# Side-chain changes in a minibinder against Immunity protein 10

The binder covers a surface built mostly from loops and helices, where aspartates lie among hydrophobic and polar side chains. This surface belongs to the target, Immunity protein 10 of a polymorphic toxin system from Actinomycetes.

Target sequence: MITVQFTVRPGQGDPSGFDLGDMSVTGGLGTADSAGRTPDQGMMIYLSVTQLLDSLRAFLSGNGKTLTFTGVDTSFSLVFRRSKDGISVAFKDGIIARTASDELASAVLGAAESLSLTLPPGDPAAPDYADALAAFRPLVSRHEHGGGH

Starting minibinder, 92 residues: ERLRARARIETDDGEGTLEADIRFERTGRRYDFEVDITVNLPSGRELPLRARFEVWRVHDALEDDAGAVRFAAEAAQKRFGITFRLEIEELE

Predicted starting complex, target first:
């Protein structure tokens, strides 16, 4: 089981596509969390999630063995590795989760959908975020064809 | 391709500067951006921001020097938790 959360940090004035936020990924073996670290690993969250959605979609849809994701304007990094049994997620060289690709995709999509509610529709970042979501959704719903209700 | 921008900023402690160097290159269907922003505070302290990211449909405001200044100012204010006003927009 894997849990993913994307959050916007409070107290940043008017919402914008450059808002700082955090990623939290919890698996059976550990947690990767950008918050509360020294040095700080907060990131430009909307830009970071847009890139995560696109890179993870390409990884899950392709044959690559490894994806290294780094957030925008941060050192926060996750490594995804493919194996016969699914996907491992690593943070700071330690594996935090071993998960099925559909479970990982579902958790990431859910977190990204929730985060989308805070991005102003007119912000310059909004169209790219929306397109990344739309491109990612089929990875989750392809196991539920005909039952989109 | 490259946009360079420089602006004067007003902070509570006096006048500072903002400098931005935005390099971008179209690769297929997307743009790869490398962004170097430096805020120089009145105290003499430098606050560097370096970021790289990819976008497909960047707001047109990044295609001129005024947009580059506004982009850089917003990013810096968010990253460093500071507030300032653009006193003078200088375009290069």
């Amino acid at each position: 089981m894997i849990t993913v959360q994307f959050t916007v940090r409070p107290g940043q004035g008017d919402p914008s596509g450059f808002d700082l936020g955090d990623m939290s990924v919890t698996g059976g073996l550990g947690t990767a969390d950008s918050a509360g670290r020294t040095p700080d690993q907060g990131m430009m969250i909307y830009l970071s999630v847009t890139q995560l959605l696109d890179s993870l979609r390409a990884f899950l849809s392709g044959n690559g063995k490894t994806l290294t994701f780094t957030g925008v304007d941060t050192s926060f990094s996750l490594v995804f590795r493919r194996s016969k049994d699914g996907i491992s997620v690593a943070f700071k060289d330690g594996i935090i989760a071993r998960t099925a690709s559909d479970e990982l995709a579902s958790a990431v999509l859910g977190a990204a959908e929730s985060l989308s509610l805070t991005l102003p529709p007119g912000d310059p970042a909004a169209p790219d975020y929306a397109d990344a979501l739309a491109a990612f959704r089929p990875l989750v719903s392809r196991h539920e064809h005909g039952g989109g209700h | 391709e490259r946009l360079r921008a420089r602006a004067r900023i007003e902070t509570d402690d006096g006048e500072g500067t903002l400098e931005a160097d935005i390099r971008f290159e179209r690769t297929g269907r997307r743009y790869d951006f490398e962004v170097d922003i430096t805020v120089n505070l009145p105290s003499g302290r430098e606050l560097p921001l370096r970021a790289r990211f990819e976008v497909w449909r960047v707001h047109d405001a990044l295609e001129d020097d005024a947009g580059a200044v506004r982009f850089a100012a917003e990013a810096a204010q968010k990253r460093f938790g500071i507030t300032f006003r653009l006193e003078i927009e200088e375009l290069e």

All structures and binding outcomes here are predictions drawn from modelled interfaces, not measurements. Each variant makes one change to the incumbent, the best design so far, and is compared with it.

## Variant 1: K78N

Q: The binder's helix residue Lys78 forms a salt bridge with target Asp19, lies against Phe18 and Asp19, and hydrogen-bonds to the backbone of target Gln12 and Asp14. Is the K78N variant going to bind worse?

A: Yes, it is predicted to bind far worse, and no reliable pose emerges. Asparagine is neutral and probably too short to replace lysine's contacts.

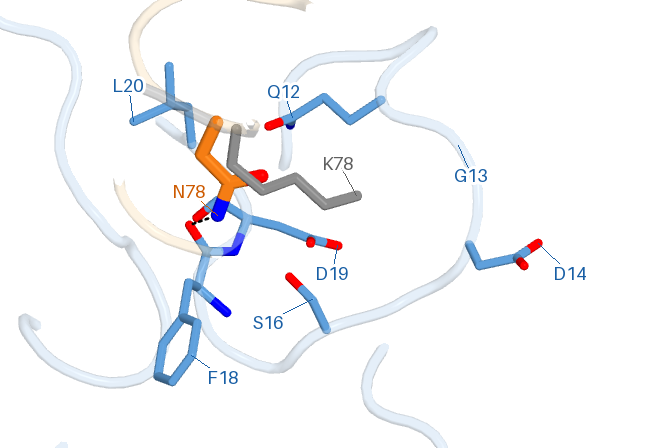
K78N, with the old side chain gray, the new one orange, and target residues including Gln12, Asp14, Phe18 and Asp19 blue. These views use one predicted model apiece and draw its polar contacts as dashes; the discussion ignores those that don't recur across predictions.

## Variant 2: K78Y

Q: Is the interaction likely to be reinforced by K78Y, which puts an aromatic ring where the same lysine meets target Phe18 and Asp19?

A: No, it is likely to be severely undermined. The pose is uncertain, but a rigid, uncharged ring plausibly fits poorly where lysine reaches a carboxylate and the loop's backbone.

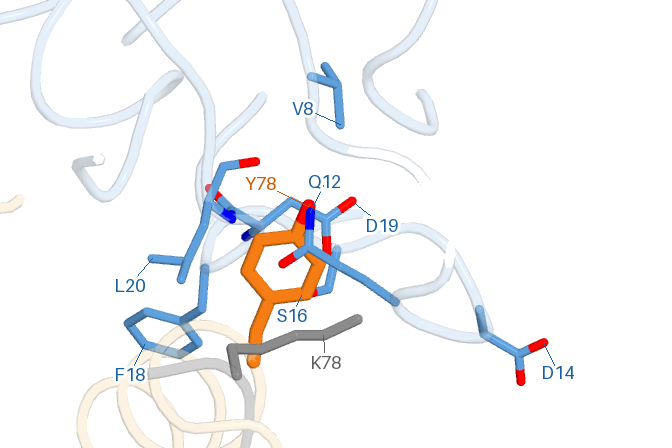
K78Y laid onto the incumbent's pose, near target Gln12, Phe18 and Asp19.

## Variant 3: R57E

Q: Arg57, in a binder loop, forms a salt bridge with target Asp131 and a backbone hydrogen bond with target Asp128. How would binding shift with R57E?

A: It would likely weaken. The variant cannot be placed with confidence, though repulsion between glutamate and these aspartates is a reasonable explanation.

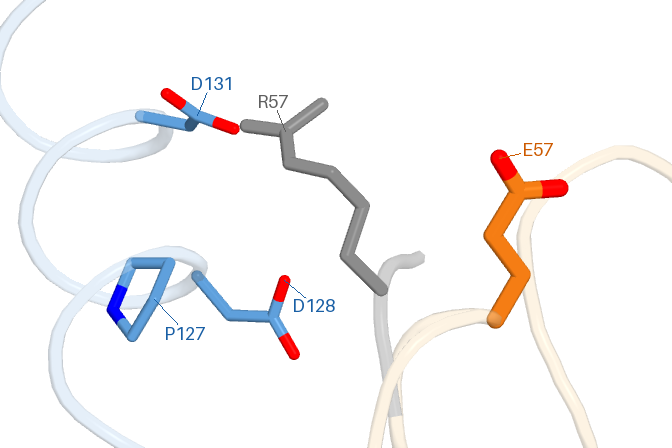
R57E beside target Pro127, Asp128 and Asp131.

## Variant 4: R50V

Q: Arg50, on the binder's fourth strand, only grazes target Asp73. Does R50V make the binder stick better?

A: No, predicted binding gets worse, with no dependable pose. So slight a contact explains little, although arginine may offer longer-range attraction to the acidic surface.

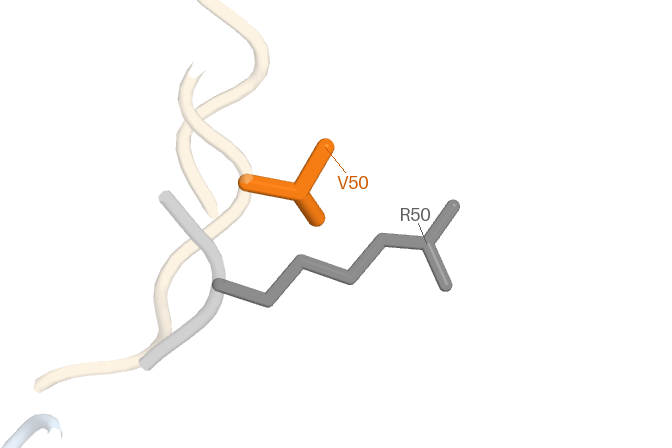
R50V, with no target residue close enough to draw.

## Variant 5: E54Y

Q: Glu54, on the same binder strand, makes a backbone hydrogen bond to target Gln51. Is the E54Y variant going to bind worse?

A: No, it is predicted to bind better and becomes the incumbent. Tyr54 keeps the backbone bond, rests against target Gln51 and Asp54, and hydrogen-bonds to that aspartate. The gain probably comes from covering more of the target helix while removing a negative charge near it.

Elsewhere, binder Trp56 and His59 gain hydrogen bonds to target Asp54 and the backbone of target Pro124, respectively. Binder Arg57 loses its backbone bond, and binder Arg79 its packing against target Asp73.

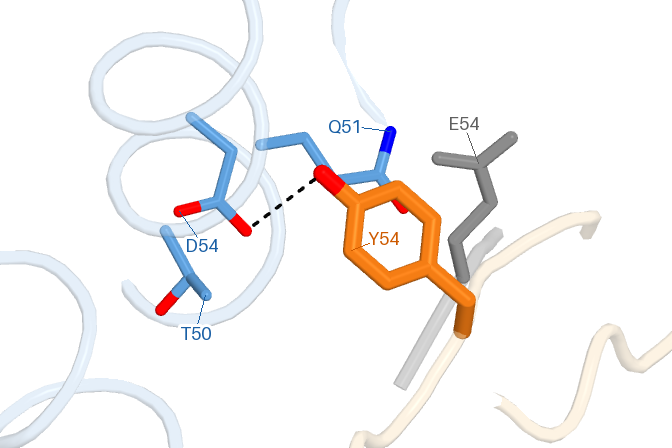
E54Y beside target Thr50, Gln51 and Asp54.

## Variant 6: K78L

Q: Binder Lys78 still holds target Asp19, Phe18 and the nearby loop backbone. Is K78L likely to reinforce the interaction?

A: No, it is expected to undermine it greatly. Leu78 touches only target Phe18, and binder Trp56, His59 and Glu74 lose hydrogen bonds. Hydrophobic contact alone apparently cannot replace lysine's charged tip.

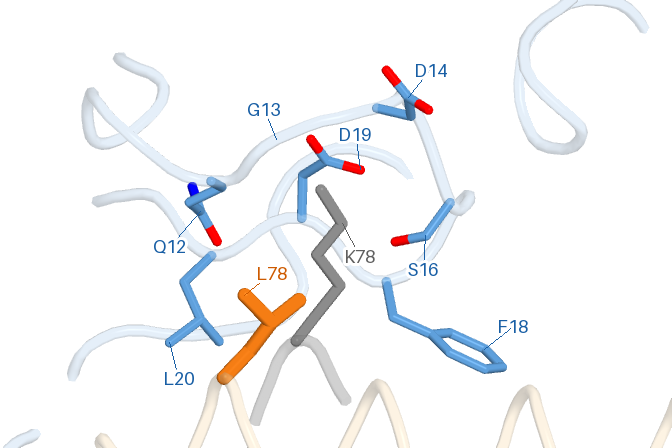
K78L near target Gln12, Asp14, Phe18 and Asp19.

## Variant 7: R57F

Q: Binder Arg57 now leans on target Pro127 while pairing with target Asp131. How would binding shift if the binder took on R57F?

A: It would probably weaken. Phe57 loses both contacts and merely brushes target Asp128. Together with R57E, this suggests that the positive charge matters here.

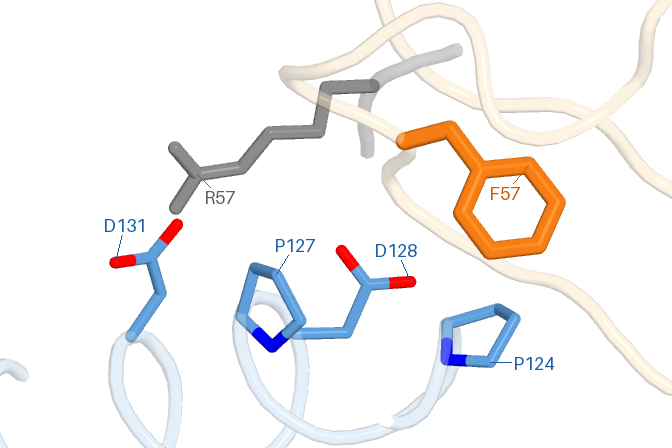
R57F near target Pro124, Pro127, Asp128 and Asp131.

## Variant 8: R52S

Q: Arg52, on the binder's fourth strand, has only marginal contact with target Gln51 and Val72. Does R52S help the binder stick?

A: Yes, it improves predicted binding and is carried forward with E54Y. Ser52 is just as peripheral, so its own contacts do not explain the gain.

A smaller side chain may let its neighbours settle. Binder Phe53 reaches target Phe18, binder Arg57 recovers its backbone bond, and binder Arg79 gains a salt bridge with target Asp40, although binder Glu74 loses its hydrogen bond to target Ser16.

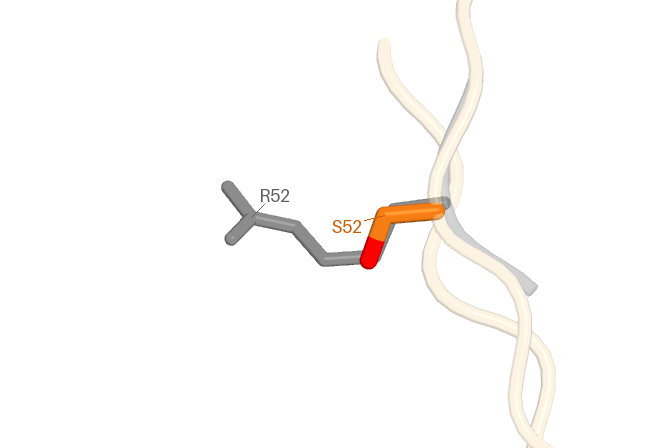
R52S, with no target residue near enough to show.

## Variant 9: V58I

Q: Val58, in the binder's loop, has no steady contact with the target. Is the V58I variant going to bind worse?

A: Yes, the prediction is worse. Ile58 makes no lasting contact either, while binder Tyr54 loses its backbone bond to target Gln51 and binder His59 stops packing against target Pro124. The extra bulk may nudge the loop and adjoining strand.

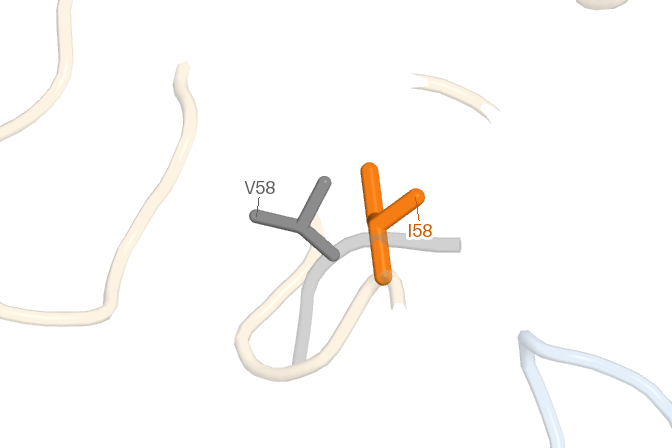
V58I, with no target residue within drawing range.

## Variant 10: K78Q

Q: K78Q puts a fairly long, neutral amide where binder Lys78 meets target Asp19, Phe18 and the loop backbone. Is it likely to reinforce the interaction?

A: No, it likely undermines it. Gln78 hydrogen-bonds to target Gln12 and Ser16 and keeps the packing, but loses the salt bridge and the bond to target Asp14. Binder Arg79 also loses its pairing with target Asp40. The hydrogen bonds may explain why the setback is milder than for asparagine, tyrosine or leucine.

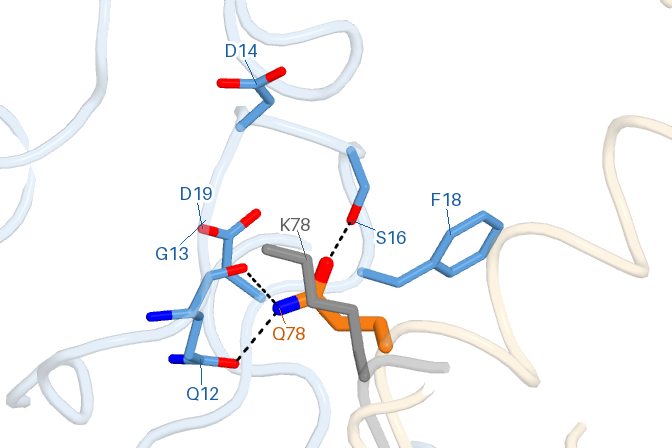
K78Q beside target Gln12, Ser16, Phe18 and Asp19.

## Variant 11: F53L

Q: Phe53, on the binder's fourth strand, nestles against target Phe18, Leu47 and Val72. How would binding shift with F53L?

A: It would likely weaken sharply. Leu53 still meets target Leu47 and Val72 but misses Phe18. Binder Tyr54, His59 and Arg79 also lose contacts, though Glu74 regains its hydrogen bond. The aromatic ring probably fills this hydrophobic patch more completely.

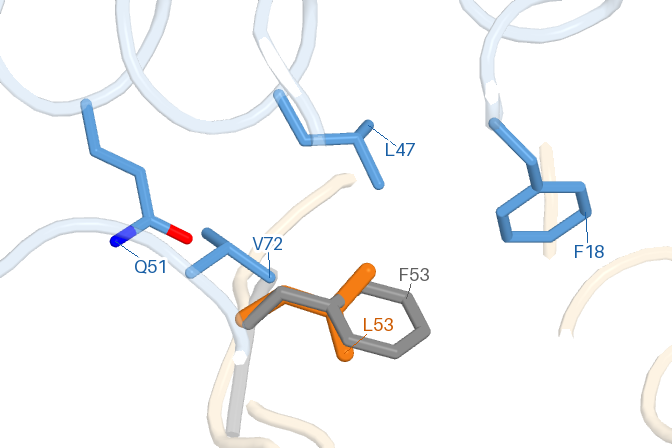
F53L among target Phe18, Leu47, Gln51 and Val72.

## Variant 12: W56L

Q: The binder's loop residue Trp56 lies against target Asp128 and makes a backbone hydrogen bond to it. Does W56L make the binder stick better?

A: No, computed binding is far worse. Leu56 keeps both contacts, while binder Arg79 loses its salt bridge with target Asp40 and gains packing against target Asp73. These differences hardly explain so large a drop, but the broad indole may cover surface that leucine cannot.

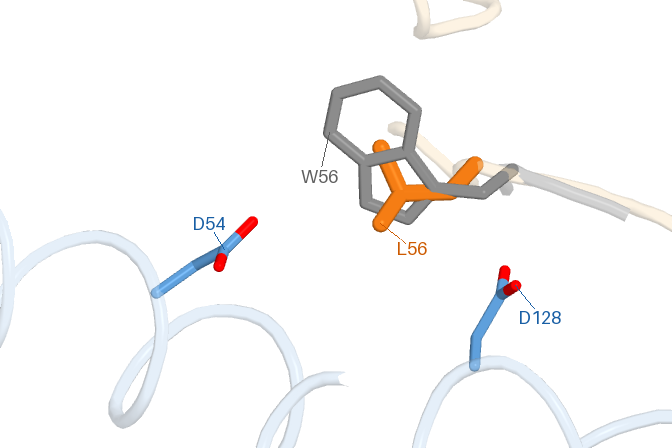
W56L with target Asp54 and Asp128.

## Variant 13: A51L

Q: Ala51, on the binder's fourth strand, touches target Asp73. Is the A51L variant going to bind worse?

A: No, it is expected to bind better and becomes the incumbent. Leu51 keeps that contact and reaches target Met44, probably filling hydrophobic space that alanine leaves open. Binder Trp56 gains packing against target Thr50 and Asp54, while binder His59 loses its packing against target Pro124.

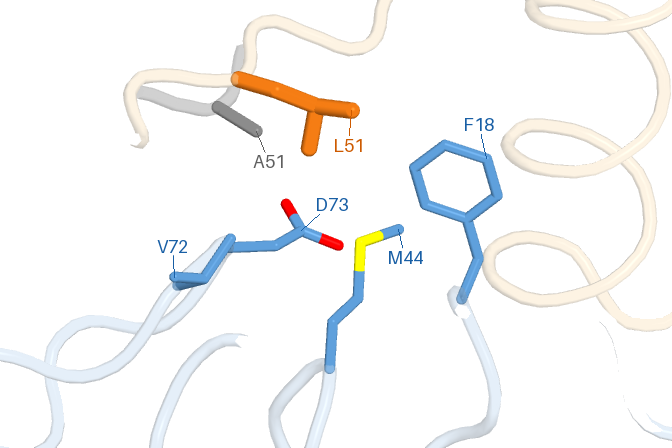
A51L near target Phe18, Met44, Val72 and Asp73.

## Variant 14: V58I

Q: Binder Val58 still lacks a steady target contact. With Leu51 present, is V58I likely to reinforce the interaction?

A: No, it likely leaves it about as it is, so the incumbent keeps valine. Ile58 again finds no steady partner, and binder His59 regains its packing against target Pro124. The effect of this change seems indirect and dependent on the surrounding sequence.

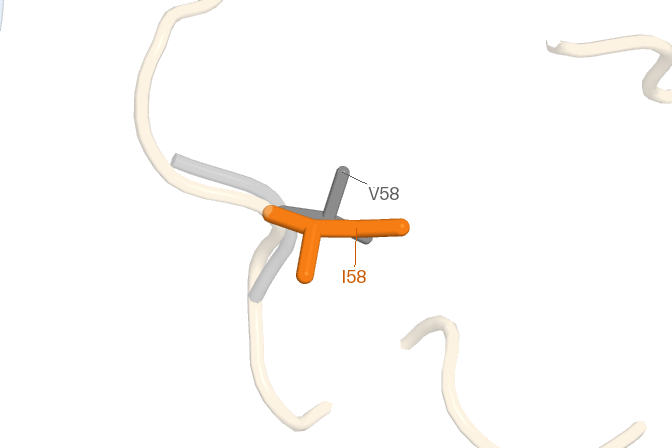
V58I, with no target residue close enough to appear.

## Variant 15: Y54R

Q: Binder Tyr54 lies against target Gln51 and Asp54 and hydrogen-bonds to both. How would binding shift if the binder took on Y54R?

A: It would likely weaken a great deal. Arg54 keeps only the backbone bond to target Gln51 and forms no salt bridge with target Asp54, although binder Val55 now touches target Asp128. Since glutamate also ranks below tyrosine, the ring and its hydroxyl probably suit this site better than either charge.

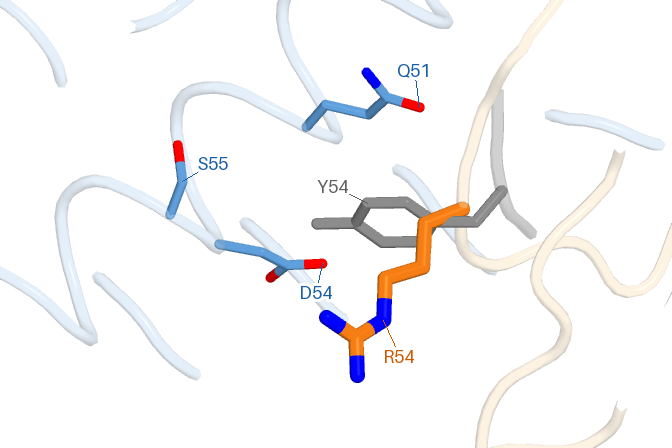
Y54R beside target Gln51, Asp54 and Ser55.

## What this target wants from a binder

The best design overall combines A51L, R52S and E54Y. It is predicted to bind far better than the start, with a confidently modelled interface.

Final sequence: ERLRARARIETDDGEGTLEADIRFERTGRRYDFEVDITVNLPSGRELPLRLSFYVWRVHDALEDDAGAVRFAAEAAQKRFGITFRLEIEELE

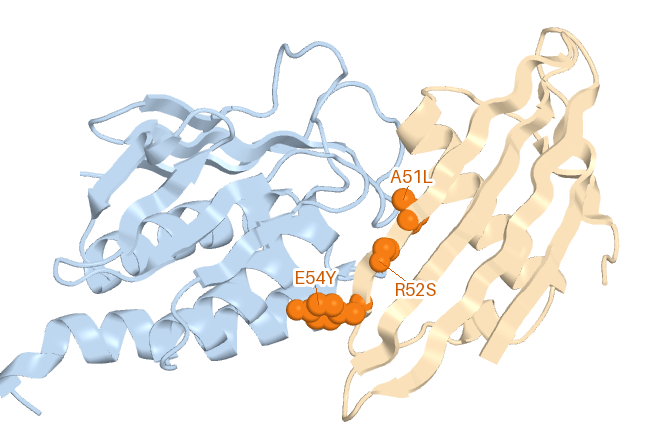
The final complex, with the target pale blue, the binder pale orange, and side chains that differ from the start as orange spheres.

The predictions favor positive charges that reach particular aspartates: binder Lys78 for target Asp19, binder Arg57 for target Asp131, and binder Arg79 for target Asp40 and Asp73. The binder's helix also covers target Phe18 with its own Phe71, Glu74 and Ala75, though these residues and Arg79 are supported by modelled contacts alone.

Along the binder's fourth strand and the following loop, the predictions favor large, uncharged side chains at the contact points: Leu51 against target Met44, Phe53 against target Leu47 and Val72, Tyr54 across target Gln51 and Asp54, and Trp56 among target Thr50, Asp54, Asp128 and Ala132. At the margins, they prefer serine to arginine at binder position 52, and arginine to valine at 50.

The changes to avoid, on these predictions, are removing the positive charge at binder position 57 or 78, shrinking Phe53 or Trp56 to leucine, and putting glutamate or arginine at 54. Isoleucine at 58 offers no predicted gain.